Mutations in a nanobody against a Pseudomonadota cold shock protein

The target is a cold shock family protein from Pseudomonadota, or possibly one domain of it: MTLGQSASHDYESPLRAAERQGRMAMPNGTVKWFNTTKGYGFIAPEGGGKDVFVHISAVEQAGLTGLSDDQKVTFDLIEGRDGRQMAGNLKPE

The starting nanobody, numbered sequentially along its chain: QVQLQESGGGLVQAGESLRLSCAASGGTSDIIFMGWFRQAPGKEREFVASILVDIGVTYAMDFVKGRFTISRDNSKNTLYLQMNSLKPEDTAVYYCAALVLRPGSSGAEEPLYWGQGTQVTVSS

Here is the predicted structure of the unmutated complex.
Amino acid sequence: MTLGQSASHDYESPLRAAERQGRMAMPNGTVKWFNTTKGYGFIAPEGGGKDVFVHISAVEQAGLTGLSDDQKVTFDLIEGRDGRQMAGNLKPE
Amino acid sequence: QVQLQESGGGLVQAGESLRLSCAASGGTSDIIFMGWFRQAPGKEREFVASILVDIGVTYAMDFVKGRFTISRDNSKNTLYLQMNSLKPEDTAVYYCAALVLRPGSSGAEEPLYWGQGTQVTVSS
Repeated sequence: MTLGQSASHDYESPLRAAERQGRMAMPNGTVKWFNTTKGYGFIAPEGGGKDVFVHISAVEQAGLTGLSDDQKVTFDLIEGRDGRQMAGNLKPE
Repeated sequence: QVQLQESGGGLVQAGESLRLSCAASGGTSDIIFMGWFRQAPGKEREFVASILVDIGVTYAMDFVKGRFTISRDNSKNTLYLQMNSLKPEDTAVYYCAALVLRPGSSGAEEPLYWGQGTQVTVSS
């Protein structure tokens, strides 16, 4: 787990900065909508900012069949071209 | 404006294969998602399979998983659907669709761009 996690300070999961990590963190959001007949949707990140695209493959990978409007989720940002980001590693709250 | 043109449909017997193509043109650099949808007579259009353009991750609905494979040739801006082991219930008009999301914009309100469709008919 070395590449997915920094050193203890940088990662800071359970301590001081770790509480920071779990709070208003970018990885939390609320499903704006998800449409299984289109195969994608969008998540409104907690704290504001642009909506984050979520593909049905990420939903399936989380063991889910879909997402509901207003559902709370945690997620990682996956980098695409030209600064585009999309959701991965979804977890329902 | 993105324009999509499907081809490769036709009449085949059950168990045979077809490969559909969808050529994309006109502002294709901002396409982030492409997919295949189908609509049988009297039914709603349904999602079949899709690909994330930037990272190549694909997804296919369970009713076609193992039989249909989606892929894309980025150099030709062409989306493909390889359809194997076709069944009469696969009979439908197949549509190519694309989602465009420009850097810095929210795509949540953007509609999908659609092709005109190509008919696939599978006889028993």

Every structure and binding effect described here is a computed prediction, not a measurement.

The first candidate has isoleucine in place of Leu52 in the binder's CDR2, and predicted affinity rises. Leucine lies against the target's Phe53 and His55, whereas isoleucine keeps His55 and trades Phe53 for Met86. The binder's Leu99 also gains contact with the target's Phe42, so the branched side chain may help seat the wider hydrophobic surface. This candidate becomes the reference, the best design so far, on which further mutations are made.

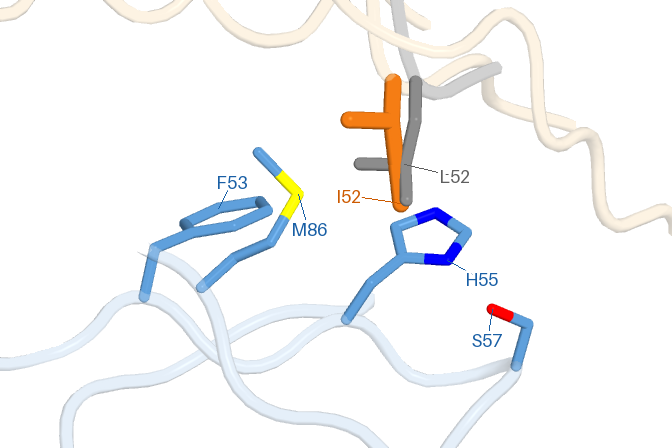
Isoleucine (orange) in place of Leu52 (gray), with the target's Phe53, His55, Ser57 and Met86 in blue. Only one of the repeated predictions is pictured each time, with dashes for its possible hydrogen bonds; the text counts only contacts that most of the models share.

Threonine in place of Asp54, also in CDR2, is predicted to be deleterious. Aspartate nestles against the target's Gly80 and Arg81, forming a salt bridge with the arginine and a hydrogen bond to its backbone. Threonine retains only a backbone hydrogen bond, and the binder's Leu99 loses Phe42. The missing negative charge is a likely cause.

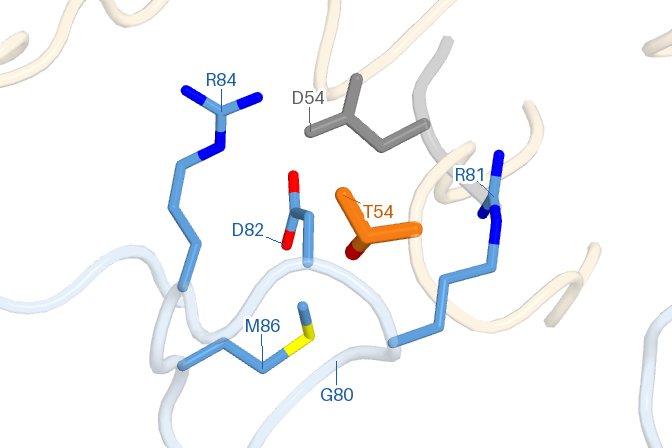
Threonine in place of Asp54, with the target's Gly80, Arg81, Asp82, Arg84 and Met86.

Threonine in place of Tyr59 in CDR2 gives a large predicted loss. The tyrosine covers Ile56, Ser57 and Glu60 in a target helix, while threonine reaches only Ile56. The binder's framework residue Phe47 also loses the target's Thr37 and Gly39, suggesting that the ring supports this whole side of the interface.

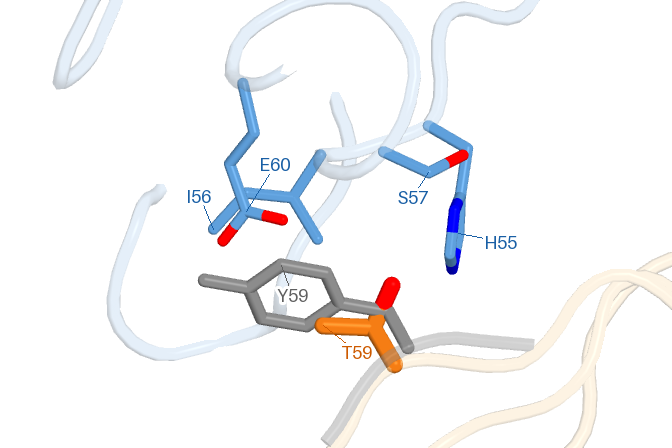
Threonine in place of Tyr59, with the target's His55, Ile56, Ser57 and Glu60.

Glutamate in place of Asp30 in CDR1 is predicted to be neutral. Aspartate forms a salt bridge with the target's Arg84, which the longer glutamate only grazes, and the binder's Ser29 gains a backbone hydrogen bond to that arginine. The salt bridge appears dispensable or easily offset. The reference keeps Asp30.

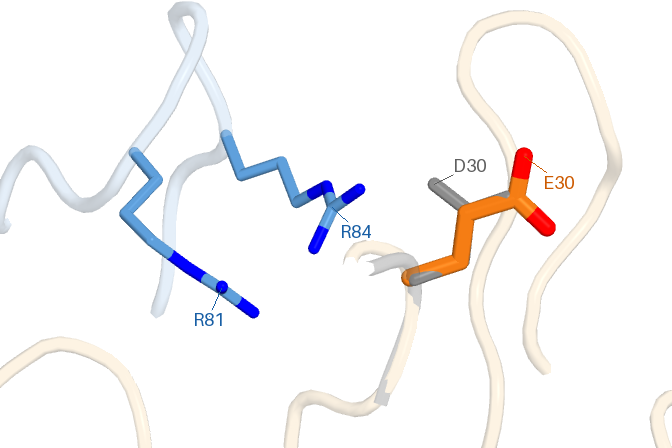
Glutamate in place of Asp30, with the target's Arg81 and Arg84.

With serine in place of Thr58 in CDR2, predicted affinity is essentially unchanged. Threonine only brushes the target's Ser57, and serine makes no consistent contact, so the deleted methyl group probably contributes little. Thr58 stays.

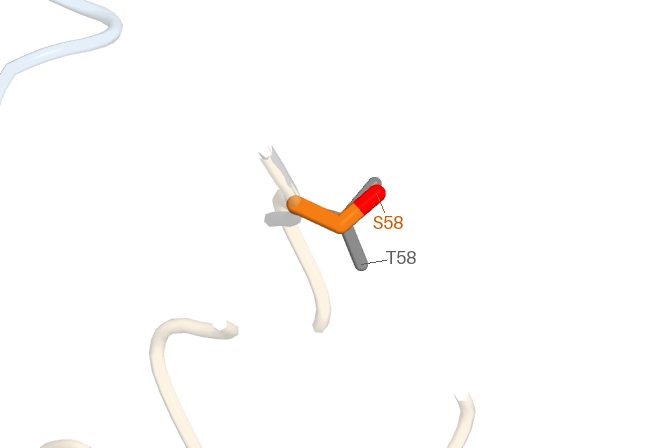
Serine in place of Thr58, with no target residue near enough to draw.

Aspartate in place of Val53 in CDR2 is disfavored by the calculation. Valine has only a glancing contact with the target's Arg81, whereas aspartate makes a salt bridge and a backbone hydrogen bond to it. The binder's Ser29, Ile31 and Asp54 also gain polar contacts with Arg84. These additions do not explain the result, though removing water from a charged group can cost more than its new bonds repay.

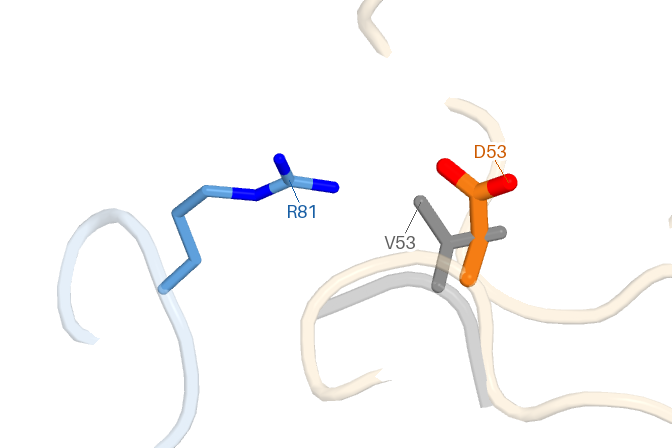
Aspartate in place of Val53, with the target's Arg81.

The candidate with tyrosine in place of Leu99 in CDR3 is expected to be a weaker binder. Both side chains meet Tyr40, Phe42 and Phe53, an aromatic patch on the target's strands. With tyrosine, however, the binder's Ala108 loses its backbone hydrogen bond to the target's Trp33. The larger ring may disturb the loop's fit without reaching any new partner.

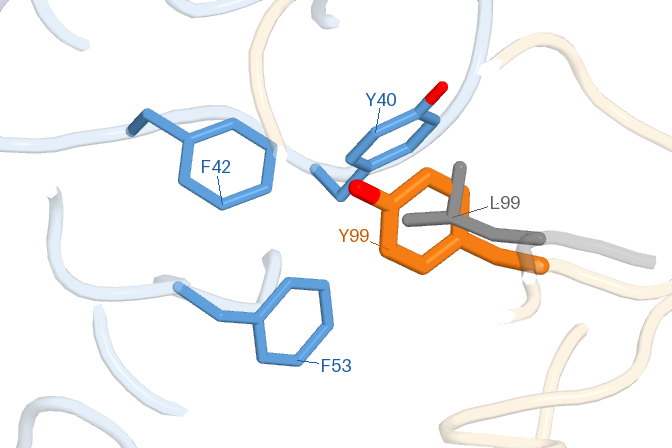
Tyrosine in place of Leu99, with the target's Tyr40, Phe42 and Phe53.

Asparagine in place of Tyr59 lowers predicted affinity. It keeps the target's Ile56 and forms a hydrogen bond to Glu60, but gives up Ser57, and the binder's Phe47 loses Gly39. The hydrogen bond may be why the penalty is smaller than with threonine, yet neither short polar residue appears to replace the ring's broad surface.

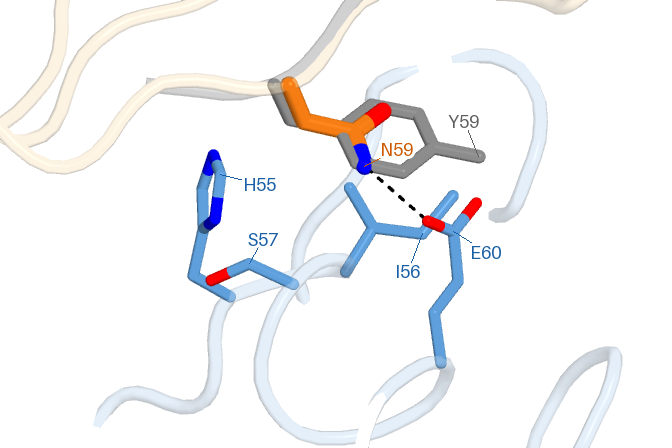
Asparagine in place of Tyr59, with the target's His55, Ile56, Ser57 and Glu60.

Tryptophan in place of Ile52 is predicted to be neutral. It keeps the target's His55 and Met86 and adds Leu15 and Phe53, while the binder's Ile32 and Asp54 also reach Met86. However, the binder's Asp30 comes close to the target's Asp82, and repulsion between them may cancel the extra packing. The site evidently has room for bulk, but the reference keeps isoleucine.

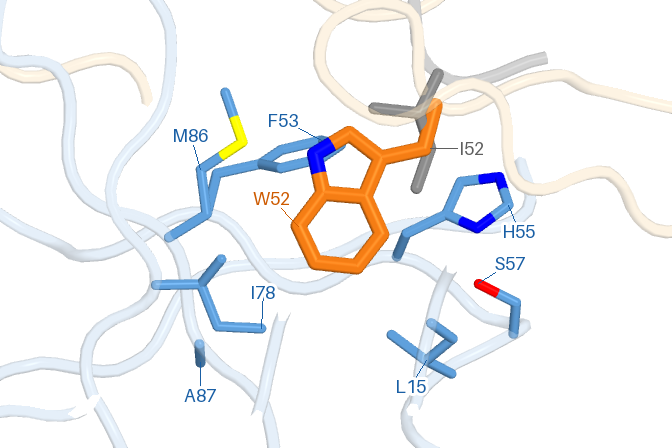
Tryptophan in place of Ile52, with target residues including Leu15, Phe53, His55 and Met86.

Glutamate in place of Leu112 in CDR3 brings a predicted loss. Leucine rests against the target's Lys38 and Tyr40, while glutamate finds no lasting partner, despite the lysine's opposite charge. Other loop contacts shift: the binder's Leu101 gains Phe42 as Leu99 and Ala108 lose it, and Ala108's backbone hydrogen bond moves from Trp33 to Tyr40. This spot seems to need nonpolar contact more than charge pairing.

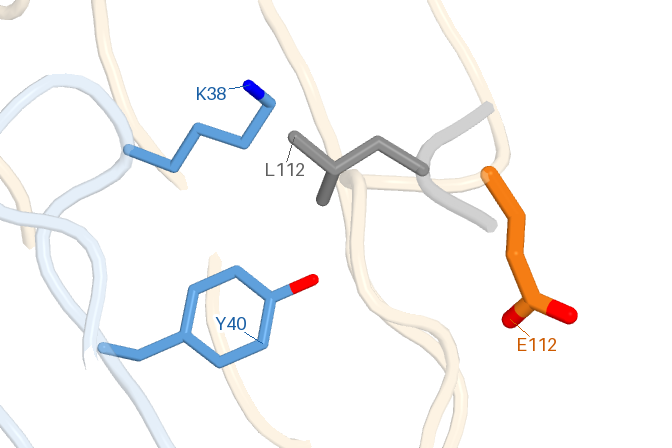
Glutamate in place of Leu112, with the target's Lys38 and Tyr40.

Isoleucine in place of Leu101 in CDR3 is favored by the calculation. Leu101 makes a backbone hydrogen bond to the target's Arg84, whereas isoleucine instead settles against Phe42. Arg84 gains a backbone hydrogen bond with the binder's Ser29 and a salt bridge with Asp54. Both also appear in disfavored candidates, so fuller coverage of Phe42 is the likelier explanation. The reference now carries Ile52 and Ile101.

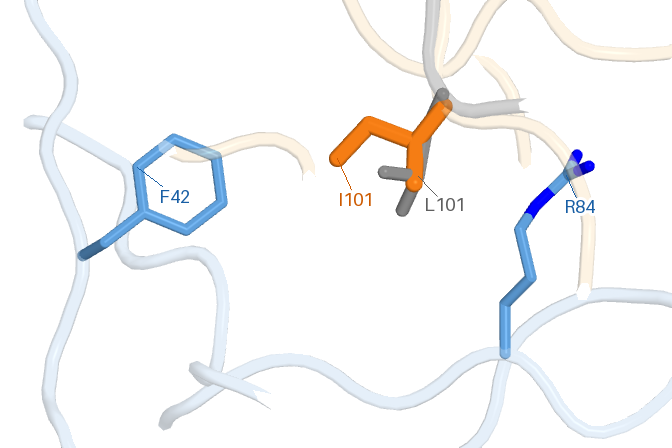
Isoleucine in place of Leu101, with the target's Phe42 and Arg84.

Isoleucine in place of Leu112 is predicted to be deleterious. It loses leucine's contact with the target's Lys38 and only skims Tyr40. Backbone hydrogen bonds from the binder's Ala108 to Trp33 and Ser29 to Arg84 disappear, although Ile101 gains one to Arg84. Hydrophobicity alone seems insufficient here, and leucine's shape probably matters too.

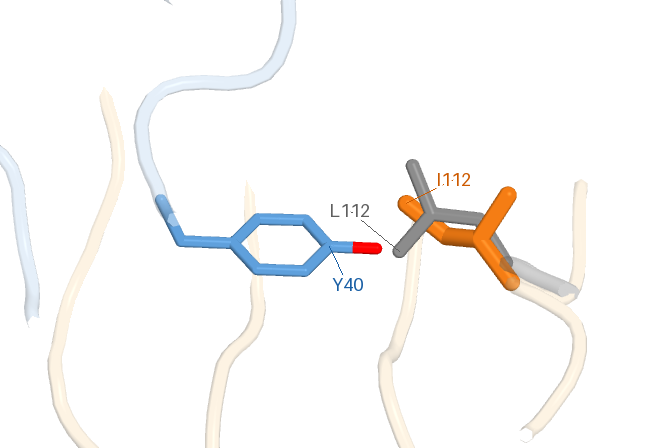
Isoleucine in place of Leu112, with the target's Tyr40 and the old binder laid onto the new pose.

With tyrosine in place of Ile32 in CDR1, predicted affinity falls sharply. Either residue lies against the target's Phe53 and Arg84, and the binder's Leu99 loses Phe42. These contacts hardly account for so large an effect, though the ring may be too bulky for the space.

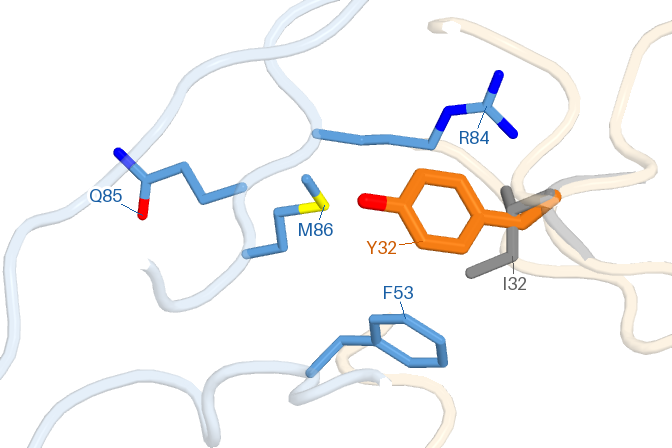
Tyrosine in place of Ile32, with the target's Phe53, Arg84, Gln85 and Met86 and the old binder laid onto the new pose.

Tryptophan in place of Leu99 is strongly disfavored by the calculation. Like leucine, it touches the target's Tyr40, Phe42 and Phe53, but contacts fail elsewhere: the binder's Ile52 loses Met86, Asp54 loses Gly80, and Ala108 loses Lys32. Together with the tyrosine result, this suggests that a large ring here wedges the surfaces apart.

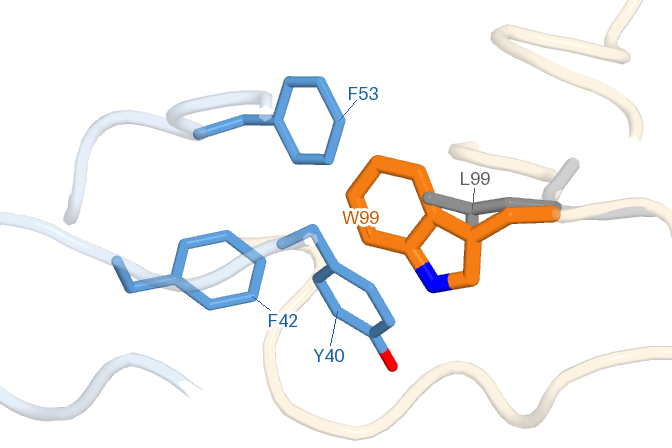
Tryptophan in place of Leu99, with the target's Tyr40, Phe42 and Phe53 and the old binder laid onto the new pose.

Valine in place of Asp54 yields what is expected to be a weaker binder. In the current reference, aspartate lies against the target's Gly80 and Arg81, bonds to the Arg81 backbone and forms its salt bridge with Arg84. Valine makes only faint contacts with this loop and Met86. New backbone hydrogen bonds to Arg84 from the binder's Asp30, Ile31 and Ile101 apparently cannot make up for the carboxylate.

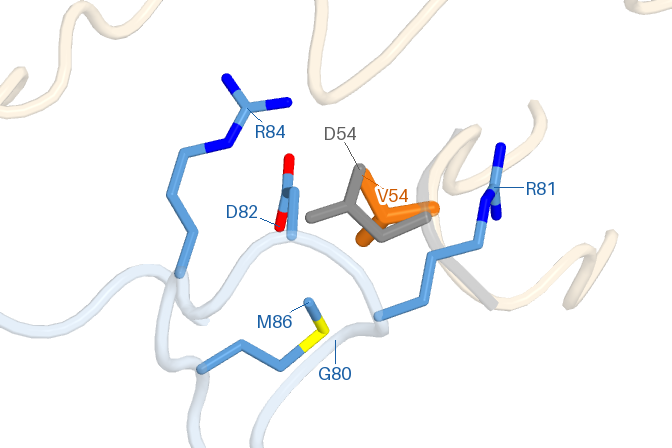
Valine in place of Asp54, with the target's Gly80, Arg81, Asp82, Arg84 and Met86.

Leucine in place of Asp54 causes a large predicted loss. It leans against the target's Arg84 but supplies neither aspartate's salt bridge nor its hydrogen bond to Arg81. All the uncharged replacements tried here are disfavored, and leucine's greater bulk may add to the penalty.

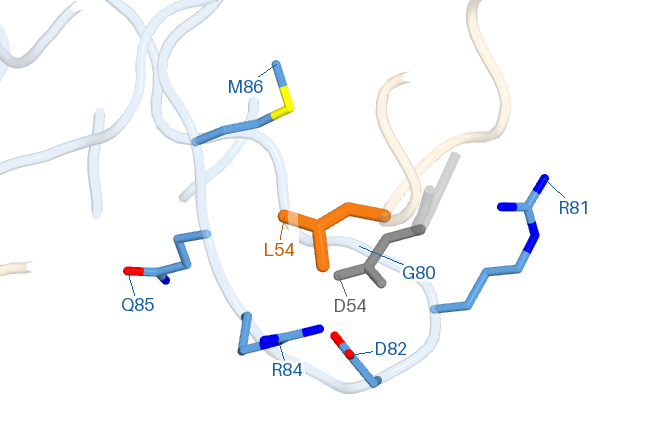
Leucine in place of Asp54, with target residues including Gly80, Arg81, Arg84 and Met86.

Phenylalanine in place of Ala108 in CDR3 is predicted to be strongly deleterious. Alanine fits against the target's Lys32 and Phe42 and makes a backbone hydrogen bond to Trp33. Phenylalanine retains only a marginal contact with Phe42, which the binder's Leu99 loses. A small side chain is probably what lets the backbone approach closely enough to bond.

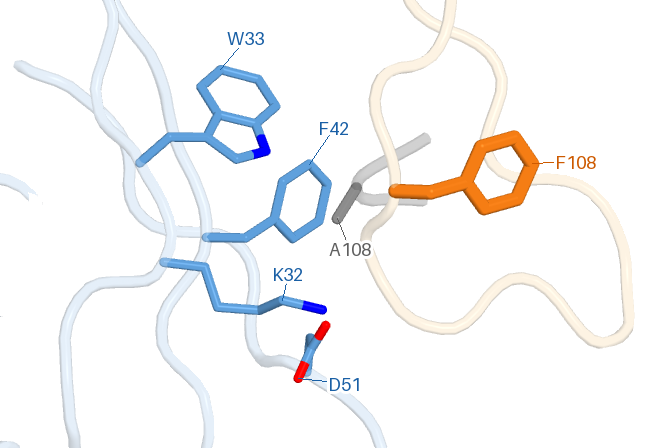
Phenylalanine in place of Ala108, with the target's Lys32, Trp33, Phe42 and Asp51.

The best design overall has isoleucine in place of both Leu52 and Leu101. It is expected to be a much stronger binder than the starting nanobody, although confidence in its modelled interface is only moderate.

Its sequence is: QVQLQESGGGLVQAGESLRLSCAASGGTSDIIFMGWFRQAPGKEREFVASIIVDIGVTYAMDFVKGRFTISRDNSKNTLYLQMNSLKPEDTAVYYCAALVIRPGSSGAEEPLYWGQGTQVTVSS

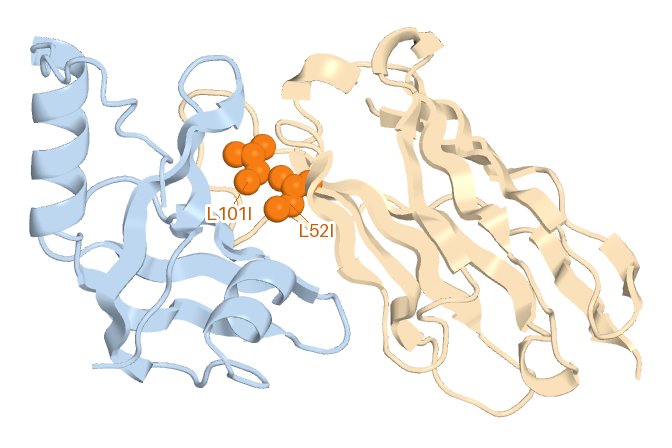
The final complex, with the target pale blue, the binder pale orange and the mutated side chains as orange spheres.

The predictions favor covering the target's Tyr40, Phe42 and Phe53 with well-fitted aliphatic side chains: the binder's Ile32, Leu99, Ile101 and Leu112, the last also meeting Lys38. Beside the target's His55 and Met86, binder position 52 does better with isoleucine than leucine and tolerates tryptophan. The calculation also prefers tyrosine at binder position 59 against the helix, aspartate at 54 beside Arg81 and Arg84, and a small residue at 108 next to Trp33. The binder's Phe33, Phe37, Phe47, Ser50 and Ile55 also make modelled contacts but remain untested, while positions 30 and 58 accept conservative mutations. The changes to avoid, by these predictions, are aromatic rings at 32, 99 and 108, short polar residues at 59, loss of the charge at 54, aspartate at 53, and glutamate or isoleucine at 112. Extra polar contacts with the target's arginines are not in themselves a sign of higher predicted affinity.